The starting design is a 66-residue minibinder that lays two helices against the Activator of Hsp90 ATPase homologue 1/2-like C-terminal domain-containing protein from Conyzicola. All structures and outcomes here are computed, and none has been checked by experiment.

Target sequence: MADIEDGAVVDEEHYSVSRTVHVRTPRGRVWDAITTADGIARWFGDTASLDEARVGASGSLGWEDFGDYAFVVTAVVDGFLFEFRWAKDPGVDVREDNATSVRFVLADAVDGTILTVVESGFDLLAGDDAARRELLHGNREGWNLELDELVRTLES

Starting binder sequence: SITREEVVEAFRDNLEELKEVAGDQFDELAMMLIAGSIQYYIENSEGDDGEEVAEELYELVEELRQ

This is the structural model for those sequences.
């Protein structure tokens, strides 16, 4: 029987959560799934918009029950790195004290792609530390669900 | 299961492509790729030579930095 829980890992000391998955799909297709509005909407939220996968570009991620969350692209290395600042409140622009950073890194596996996601910067959020840590732990489960969906969608 | 040779070759190809697009971010990204590749090897191979594979991947990064 498979042993222990796998999935996203919280780093309490550095206020980050990370997960690495193996997707049996070429890196270019995984890249399109994380850098285009249509690709993102297949696995990450109910809706998505993204002007362009370019530093400074604006996007949003929408969930029916929670609203639309803005993001702004902060790094792109074509085919390897996509990073954005992601607002933690719906309906507002990204600010220094209301957003975390999300970083996707892609590498080739022997059969497919190695995708690593790190969300960090929960310690920069306005509010008290208990609220920051509550959100950090809540997003651990979110990443487990969403990345499982990404893998399922791309390998189907 | 995958072999050490397969992982090292895939990683070399990755680094060669990364060097073409990363500019001054090459070193930082190469280290991130190493971390992922080592985890992938450990989870998908039957060998317990992960430390040796890690060392070989670091040596590849040094070679391609030049």
């Amino acid at each position: 029987m498979a042993d222990i829980e796998d999935g996203a890992v919280v780093d309490e000391e550095h206020y980050s959560v990370s997960r690495t998955v193996h997707v049996r799909t070429p890196r270019g297709r995984v890249w399109d799934a994380i850098t285009t509005a249509d690709g993102i909407a297949r696995w990450f939220g109910d809706t998505a918009s993204l002007d362009e996968a370019r530093v400074g570009a604006s996007g949003s991620l929408g969930w029916e029950d929670f609203g639309d969350y803005a993001f702004v692209v902060t790094a792109v290395v074509d085919g390897f790195l996509f990073e954005f600042r992601w607002a933690k409140d719906p309906g507002v622009d990204v600010r220094e004290d209301n957003a975390t950073s999300v970083r996707f890194v892609l590498a080739d596996a022997v059969d497919g792609t190695i995708l690593t996601v790190v969300e960090s910067g929960f310690d920069l959020l306005a509010g008290d530390d208990a609220a920051r840590r509550e959100l950090l732990h809540g997003n651990r489960e979110g990443w487990n669900l969403e990345l499982d969906e990404l893998v399922r969608t791309l390998e189907s | 299961s995958i072999t050490r040779e397969e992982v090292v070759e895939a990683f070399r190809d990755n680094l060669e492509e990364l060097k073409e697009v990363a500019g001054d971010q090459f070193d930082e990204l190469a280290m991130m790729l190493i971390a992922g590749s080592i985890q992938y090897y450990i989870e998908n191979s039957e060998g317990d030579d992960g430390e040796e594979v890690a060392e070989e991947l670091y040596e590849l990064v040094e070679e391609l930095r030049q």

The binder covers several target strands and an adjoining loop. In its first helix, Asn14 hydrogen-bonds to target Asp108, Glu17 forms a salt bridge with target Arg27, and Leu18 and Val21 rest on target Phe80. In its second helix, Leu29, Met32 and Leu33 cover a largely nonpolar patch, and Tyr40 lies against target His22, Ala109, Val110 and Ile114. This design is the initial baseline, which is replaced whenever a variant improves on it. Edited positions always belong to the binder.

In round 1, Glu6 to Val weakens predicted binding. Both side chains touch target Val110, but binder Tyr40 loses its contact and backbone hydrogen bond with that residue and bonds to target Asp111 instead. This displacement may outweigh any benefit of a nonpolar neighbor for Val110.

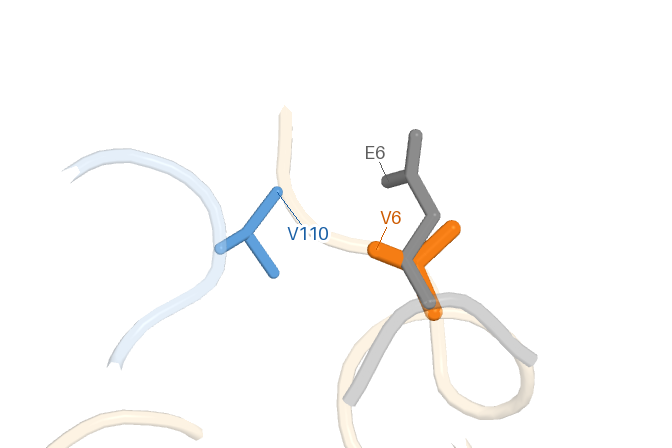
Glu6 to Val beside target Val110, with the old side chain gray, the new one orange and target residues blue. Here and below, any dashes link polar atoms that lie close in one sampled model; the discussion ignores those that don't recur across predictions.

Round 2 combines Glu6 to Phe, Asn14 to Tyr and Tyr40 to Gly, and the variant is predicted to bind far more weakly than the baseline. The model cannot place it reliably. Removing both the Asn14 and Tyr40 side chains is a plausible cause, though their effects cannot be separated.

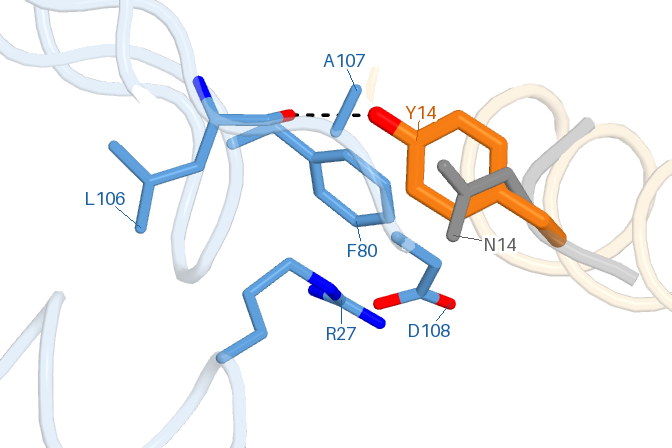
Asn14 to Tyr near target Phe80, Ala107 and Asp108.

In round 3, Tyr40 to Leu is strongly unfavorable for computed binding. Leucine still reaches target His22, Ala109 and Ile114, but has no hydroxyl to bond to the Val110 backbone and loses that residue altogether. A new salt bridge from binder Glu28 to target Arg103 does not make up the loss.

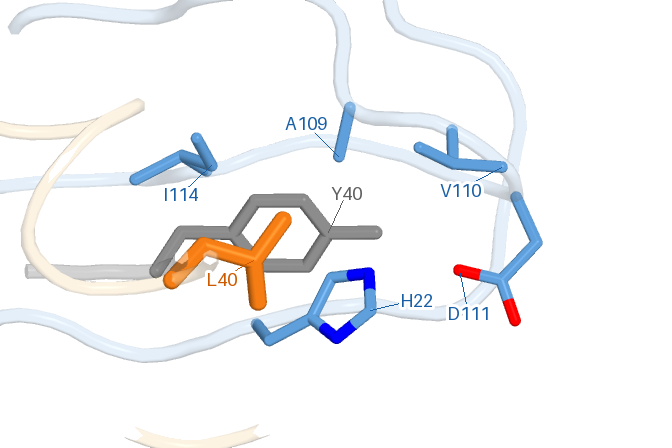
Tyr40 to Leu among target His22, Ala109, Val110 and Ile114.

With Tyr40 to Lys in round 4, the modelled binder falls far short of the baseline. Lysine hydrogen-bonds to target His22 and touches Ile114, but gives up Ala109 and Val110. A flexible, charged chain seems a poor substitute for a broad ring here.

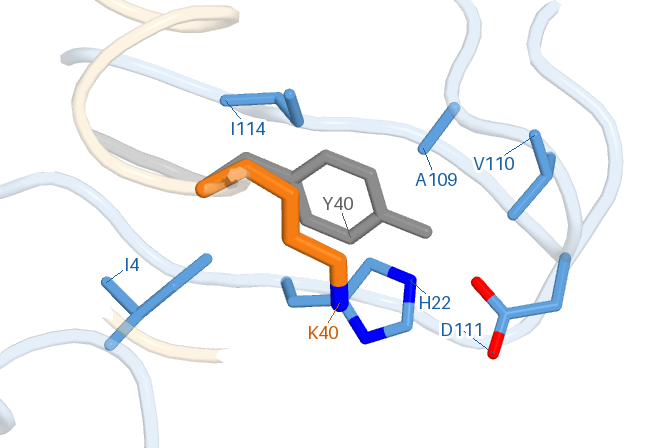
Tyr40 to Lys near target His22, Val110 and Ile114.

When round 5 makes Glu6 to Val, Leu18 to Arg and Tyr40 to Phe, predicted affinity slips. Phenylalanine keeps the ring contacts except with target Val110, where the hydrogen bond also disappears. Arg18 bonds to the backbone of target Leu106 but brings positive charge close to target Arg27, and Val6 only grazes Val110. Any of these could contribute.

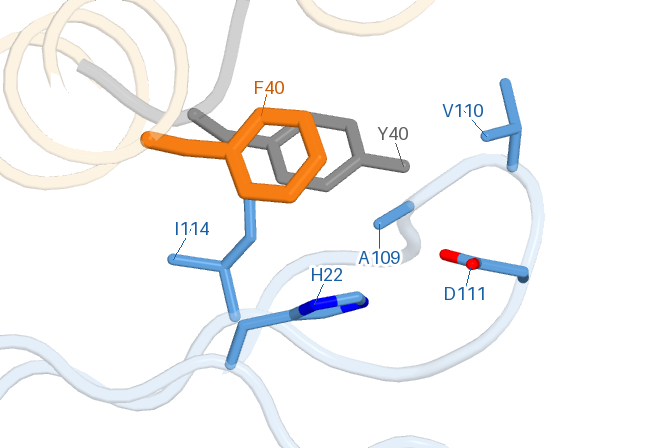
Tyr40 to Phe among target His22, Ala109, Val110 and Ile114.

In round 6, Asn14 to Gly, Leu18 to Asp and Tyr40 to His together weaken modelled binding. Gly14 loses the hydrogen bonds to target Asp108, Asp18 sets a charge against target Phe80, and His40 misses target Val110. The decline is smaller than with Leu40 or Lys40, which hints that a ring preserves part of the tyrosine's role.

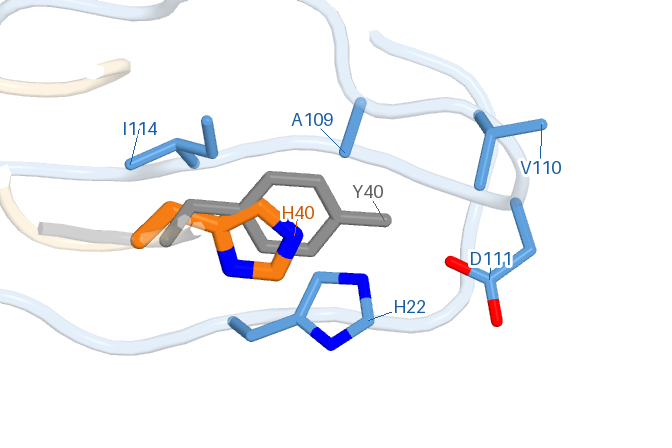
Tyr40 to His among target His22, Ala109, Val110 and Ile114.

Round 7 introduces Glu6 to Asp, Glu17 to Trp and Leu29 to Met, and variant and baseline are predicted to bind about equally. Asp6 stays on target Val110, while Met29 trades target Val77 for Phe80. Trp17 gives up the Arg27 salt bridge but also removes a negative charge near target Asp108, so gains and losses may cancel. The baseline is retained.

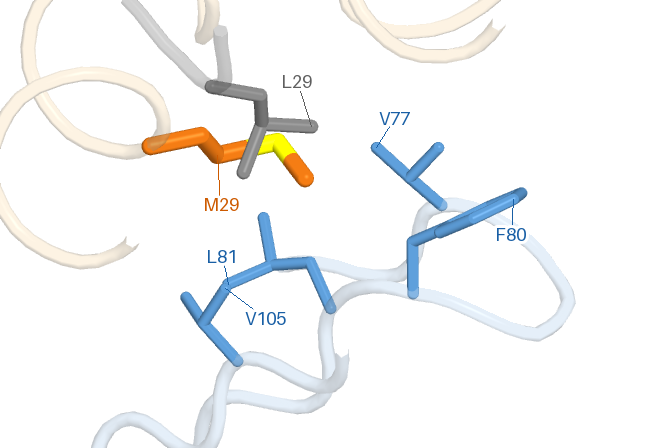
Leu29 to Met among target Val77, Phe80, Leu81 and Val105.

In round 8, Ile2 to Tyr is unfavorable for predicted binding. From its loop near the binder's N-terminus, the tyrosine keeps contact with target Val110 and adds a hydrogen bond to Asp111. Binder Tyr40, however, loses its hold on Val110, as in round 1, and that probably costs more than the new bond returns.

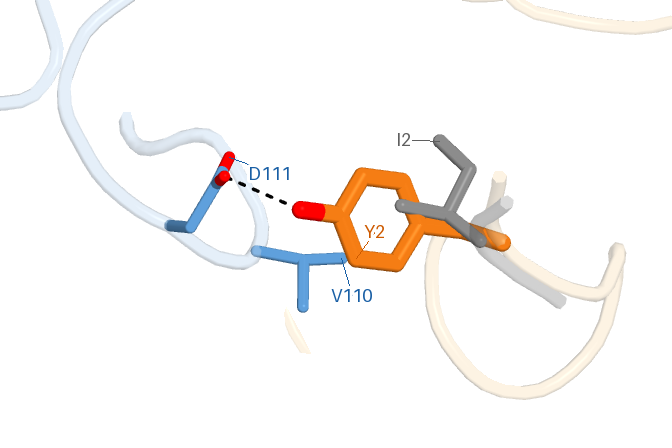
Ile2 to Tyr beside target Val110 and Asp111.

With Leu18 to His, Leu33 to Tyr and Tyr40 to Met in round 9, the binder is expected to underperform the baseline by a wide margin. No dependable binding arrangement emerges. The edits make both leucine positions on target Phe80 more polar and remove the tyrosine at 40, but the blame cannot be apportioned.

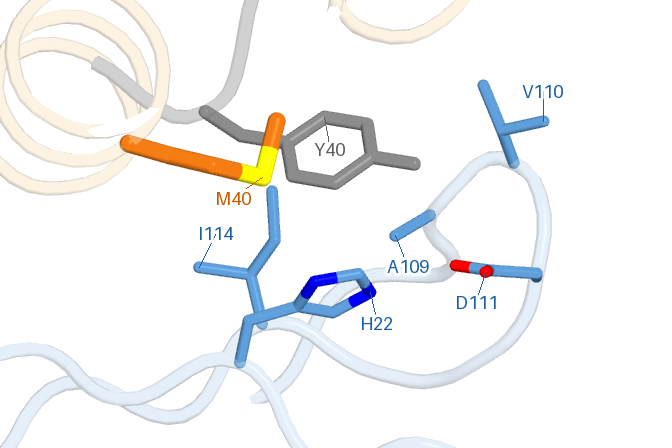
Tyr40 to Met near target His22, Ala109, Val110 and Ile114.

After Glu6 to Met, Glu17 to Leu and Leu18 to Met in round 10, computed affinity drops. Met6 still meets target Val110, and the other two still meet target Phe80. The Arg27 salt bridge and an Asn14 hydrogen bond to target Asp108 are lost, but both also vanish in round 7 without a net penalty, so they do not fully explain the result.

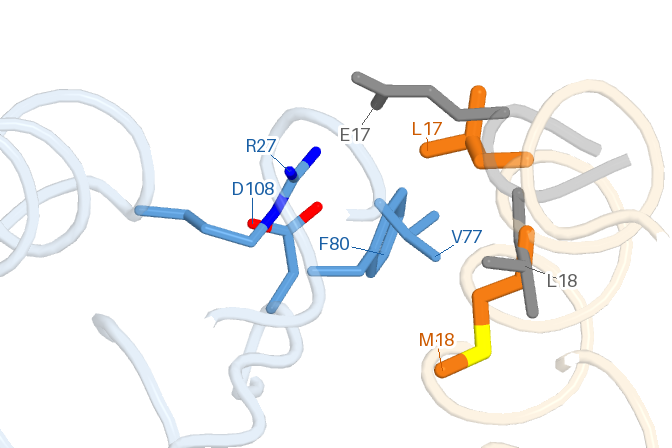
Glu17 to Leu and Leu18 to Met near target Arg27, Phe80 and Asp108.

In round 11, Glu6 to Tyr reduces predicted binding. The ring touches target Val110, and binder Tyr40 again shifts from Val110 to Asp111. The same response to valine and tyrosine suggests that the acidic residue at 6 helps preserve the local arrangement.

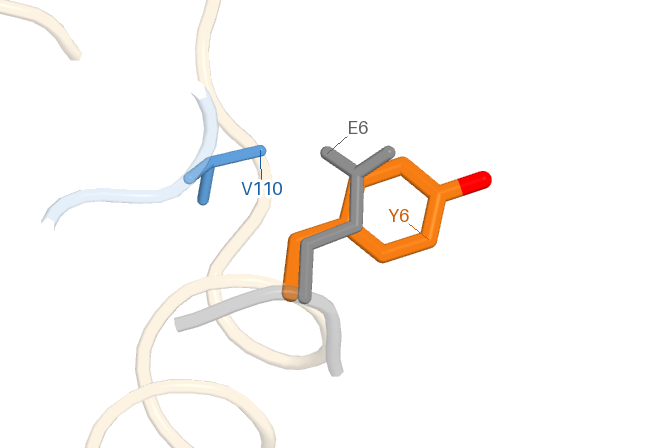
Glu6 to Tyr beside target Val110.

Round 12 changes Gly36 to Arg, and the variant binds more weakly than the baseline in the model. Glycine in the second helix hardly reaches target Ile114, whereas arginine contacts it and hydrogen-bonds to target Thr116. Binder Asn14 and Gln39 lose contact with target Ala107 and Thr20, respectively, so the added bulk may keep the helices from settling.

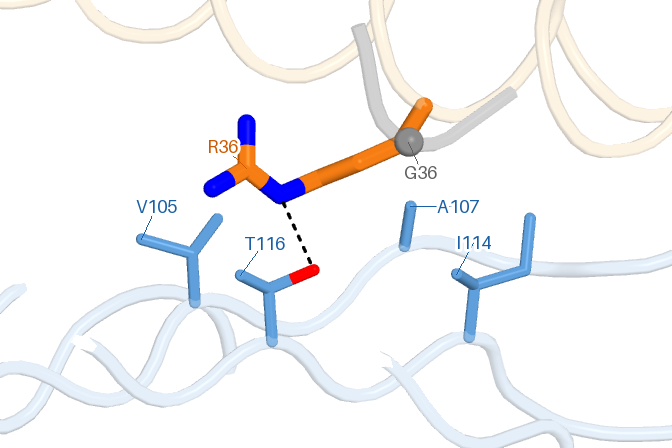
Gly36 to Arg near target Ile114 and Thr116.

In round 13, Tyr40 to Ile is highly unfavorable for modelled binding. The shorter, branched side chain touches target Thr20, His22 and Ile114 but leaves Ala109 and Val110. As with leucine, hydrophobicity alone appears insufficient.

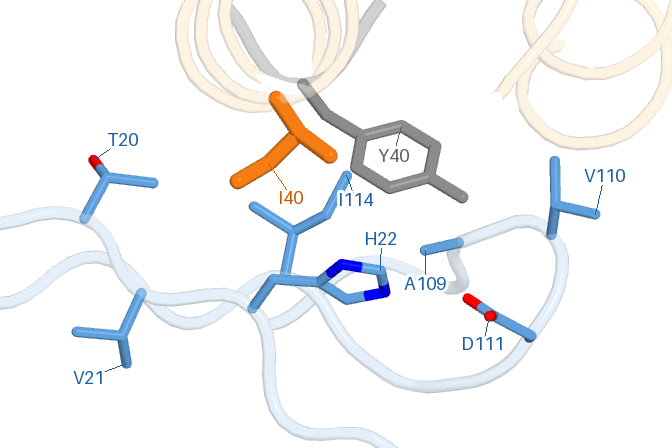
Tyr40 to Ile among target Thr20, His22, Val110 and Ile114.

With Leu18 to Phe, Ala22 to Trp and Met32 to Tyr in round 14, the binder is predicted to trail the baseline by far. Its position on the target shifts. Trp22 covers target Val77, Phe80 and Leu81, Phe18 moves from Phe80 to Val105 and Ala107, and Tyr32 leaves Arg103 and Val105 for target Ser18, Thr116 and Val118. The Arg27 salt bridge breaks, and the enlarged side chains together probably overfill the original interface.

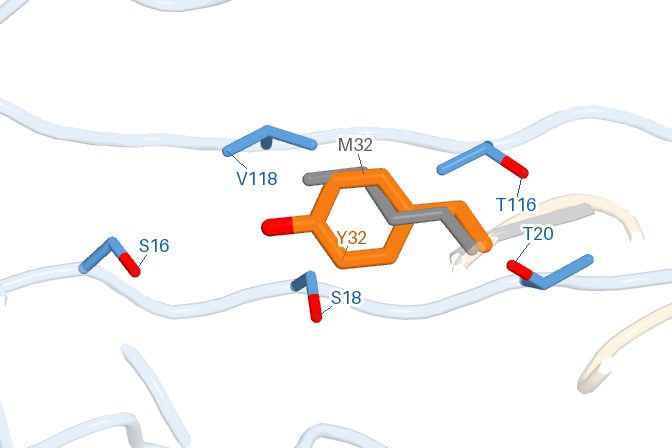
Met32 to Tyr near target Ser18, Thr116 and Val118, with the old binder laid onto the new pose.

When round 15 makes Glu17 to Tyr, Met32 to Trp and Ser37 to Phe, predicted affinity is roughly preserved. Tyr17 keeps target Phe80 but not Arg27, Trp32 spreads over target Val105, Thr116 and Val118, and Phe37 meets target Ala107 and Ile114, which serine only brushes. The added packing may offset weaker anchoring by binder Asn14 and Leu33. The baseline stays.

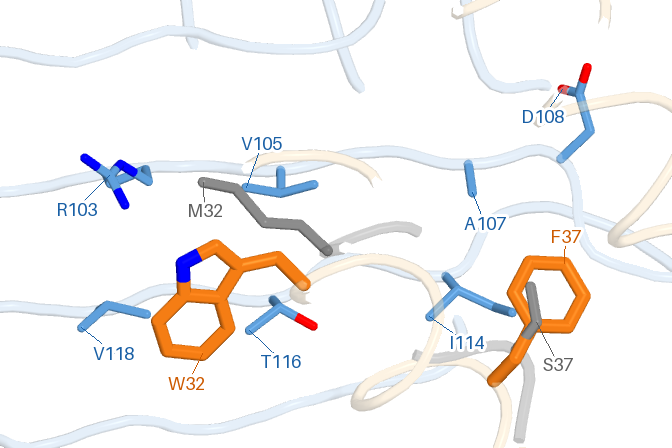
Met32 to Trp and Ser37 to Phe over target Val105, Ala107, Ile114 and Thr116.

In round 16, Ile2 to Val, Asn14 to Lys and Ser37 to Val sharply weaken computed binding, and the model finds no trustworthy placement. Lysine cannot reproduce the short amide's bonding to target Asp108 and its backbone, which makes it a suspect, although it is not tested alone.

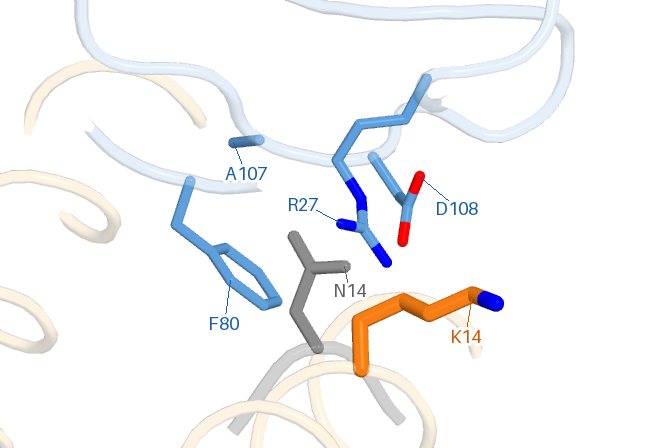
Asn14 to Lys near target Arg27, Ala107 and Asp108.

Round 17 changes Met32 to Glu, and the variant is predicted to bind more tightly than the baseline. Glutamate keeps methionine's contacts with target Arg103 and Val105 and adds a salt bridge to Arg103. Binder Glu28 also pairs with that arginine, and Gln25 reaches target Val77. Since the Glu28 bridge occurs in weaker variants too, the direct charge pairing at 32 is the likelier source of the gain. This variant becomes the baseline.

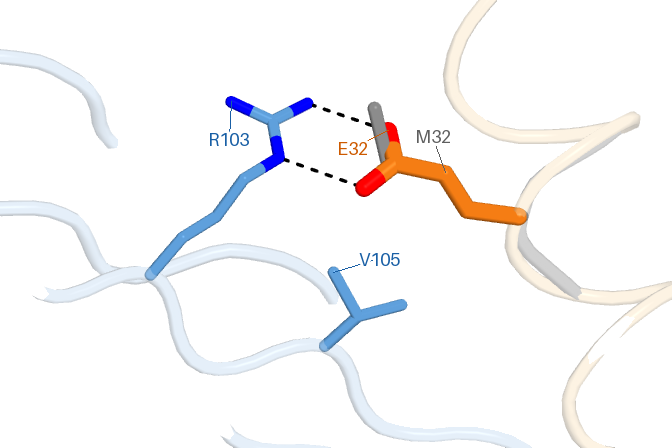
Met32 to Glu beside target Arg103 and Val105.

In round 18, Ile2 to Val, Ala10 to Val and Ile38 to Val, added to the Glu32 design, are jointly favorable for predicted binding. Val2 keeps target Val110, and position 38 has no consistent target contact before or after. Ala10 only skims target Asp108 and Ala109, whereas Val10 fits against Asp108 and Val110 without dislodging binder Tyr40. That closer fit may explain the gain, but it is not isolated. All three edits are kept.

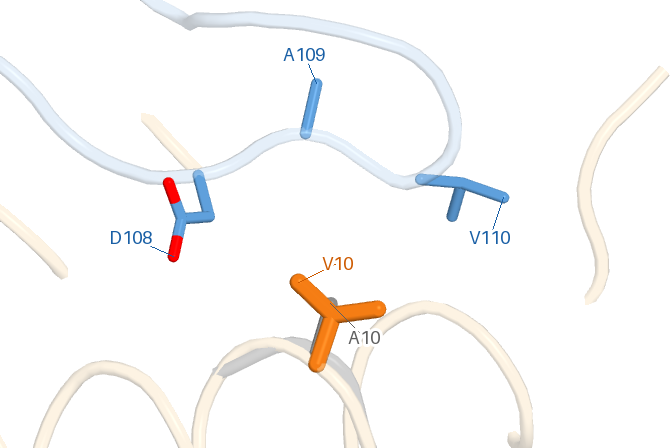
Ala10 to Val beside target Asp108, Ala109 and Val110.

The best design overall carries Ile2 to Val, Ala10 to Val, Met32 to Glu and Ile38 to Val. It is predicted to bind far better than the start, with a confidently modelled interface.

Final binder sequence: SVTREEVVEVFRDNLEELKEVAGDQFDELAMELIAGSVQYYIENSEGDDGEEVAEELYELVEELRQ

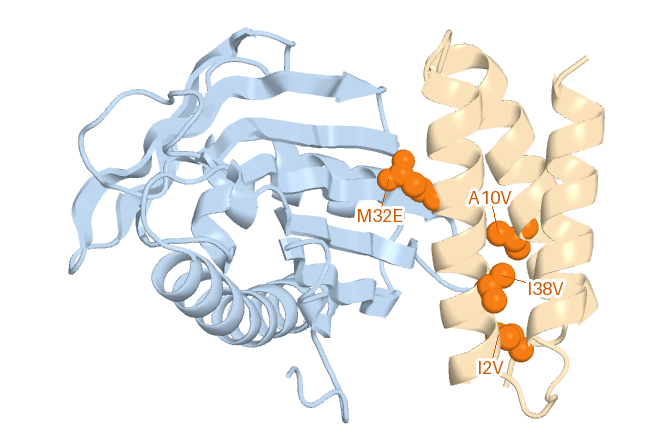
The final complex, with the target pale blue, the binder pale orange and side chains that differ from the start as orange spheres.

For this target, the predictions favor a tyrosine at binder position 40, with its ring against target His22, Ala109 and Ile114 and a hydrogen bond to the Val110 backbone. Around it they favor Glu6 and compact nonpolar residues at 2 and 10. The best design also keeps Asn14 bonded to target Asp108, aliphatic residues at 18, 21, 29 and 33 over the patch around target Phe80, and an acid at 32 facing target Arg103. Position 17 appears more tolerant, accepting aromatic rings in combination with other edits. The predictions disfavor replacing Tyr40, drawing it off Val110 through edits at 2 or 6, putting arginine in place of Gly36, and enlarging 18, 22 and 32 together.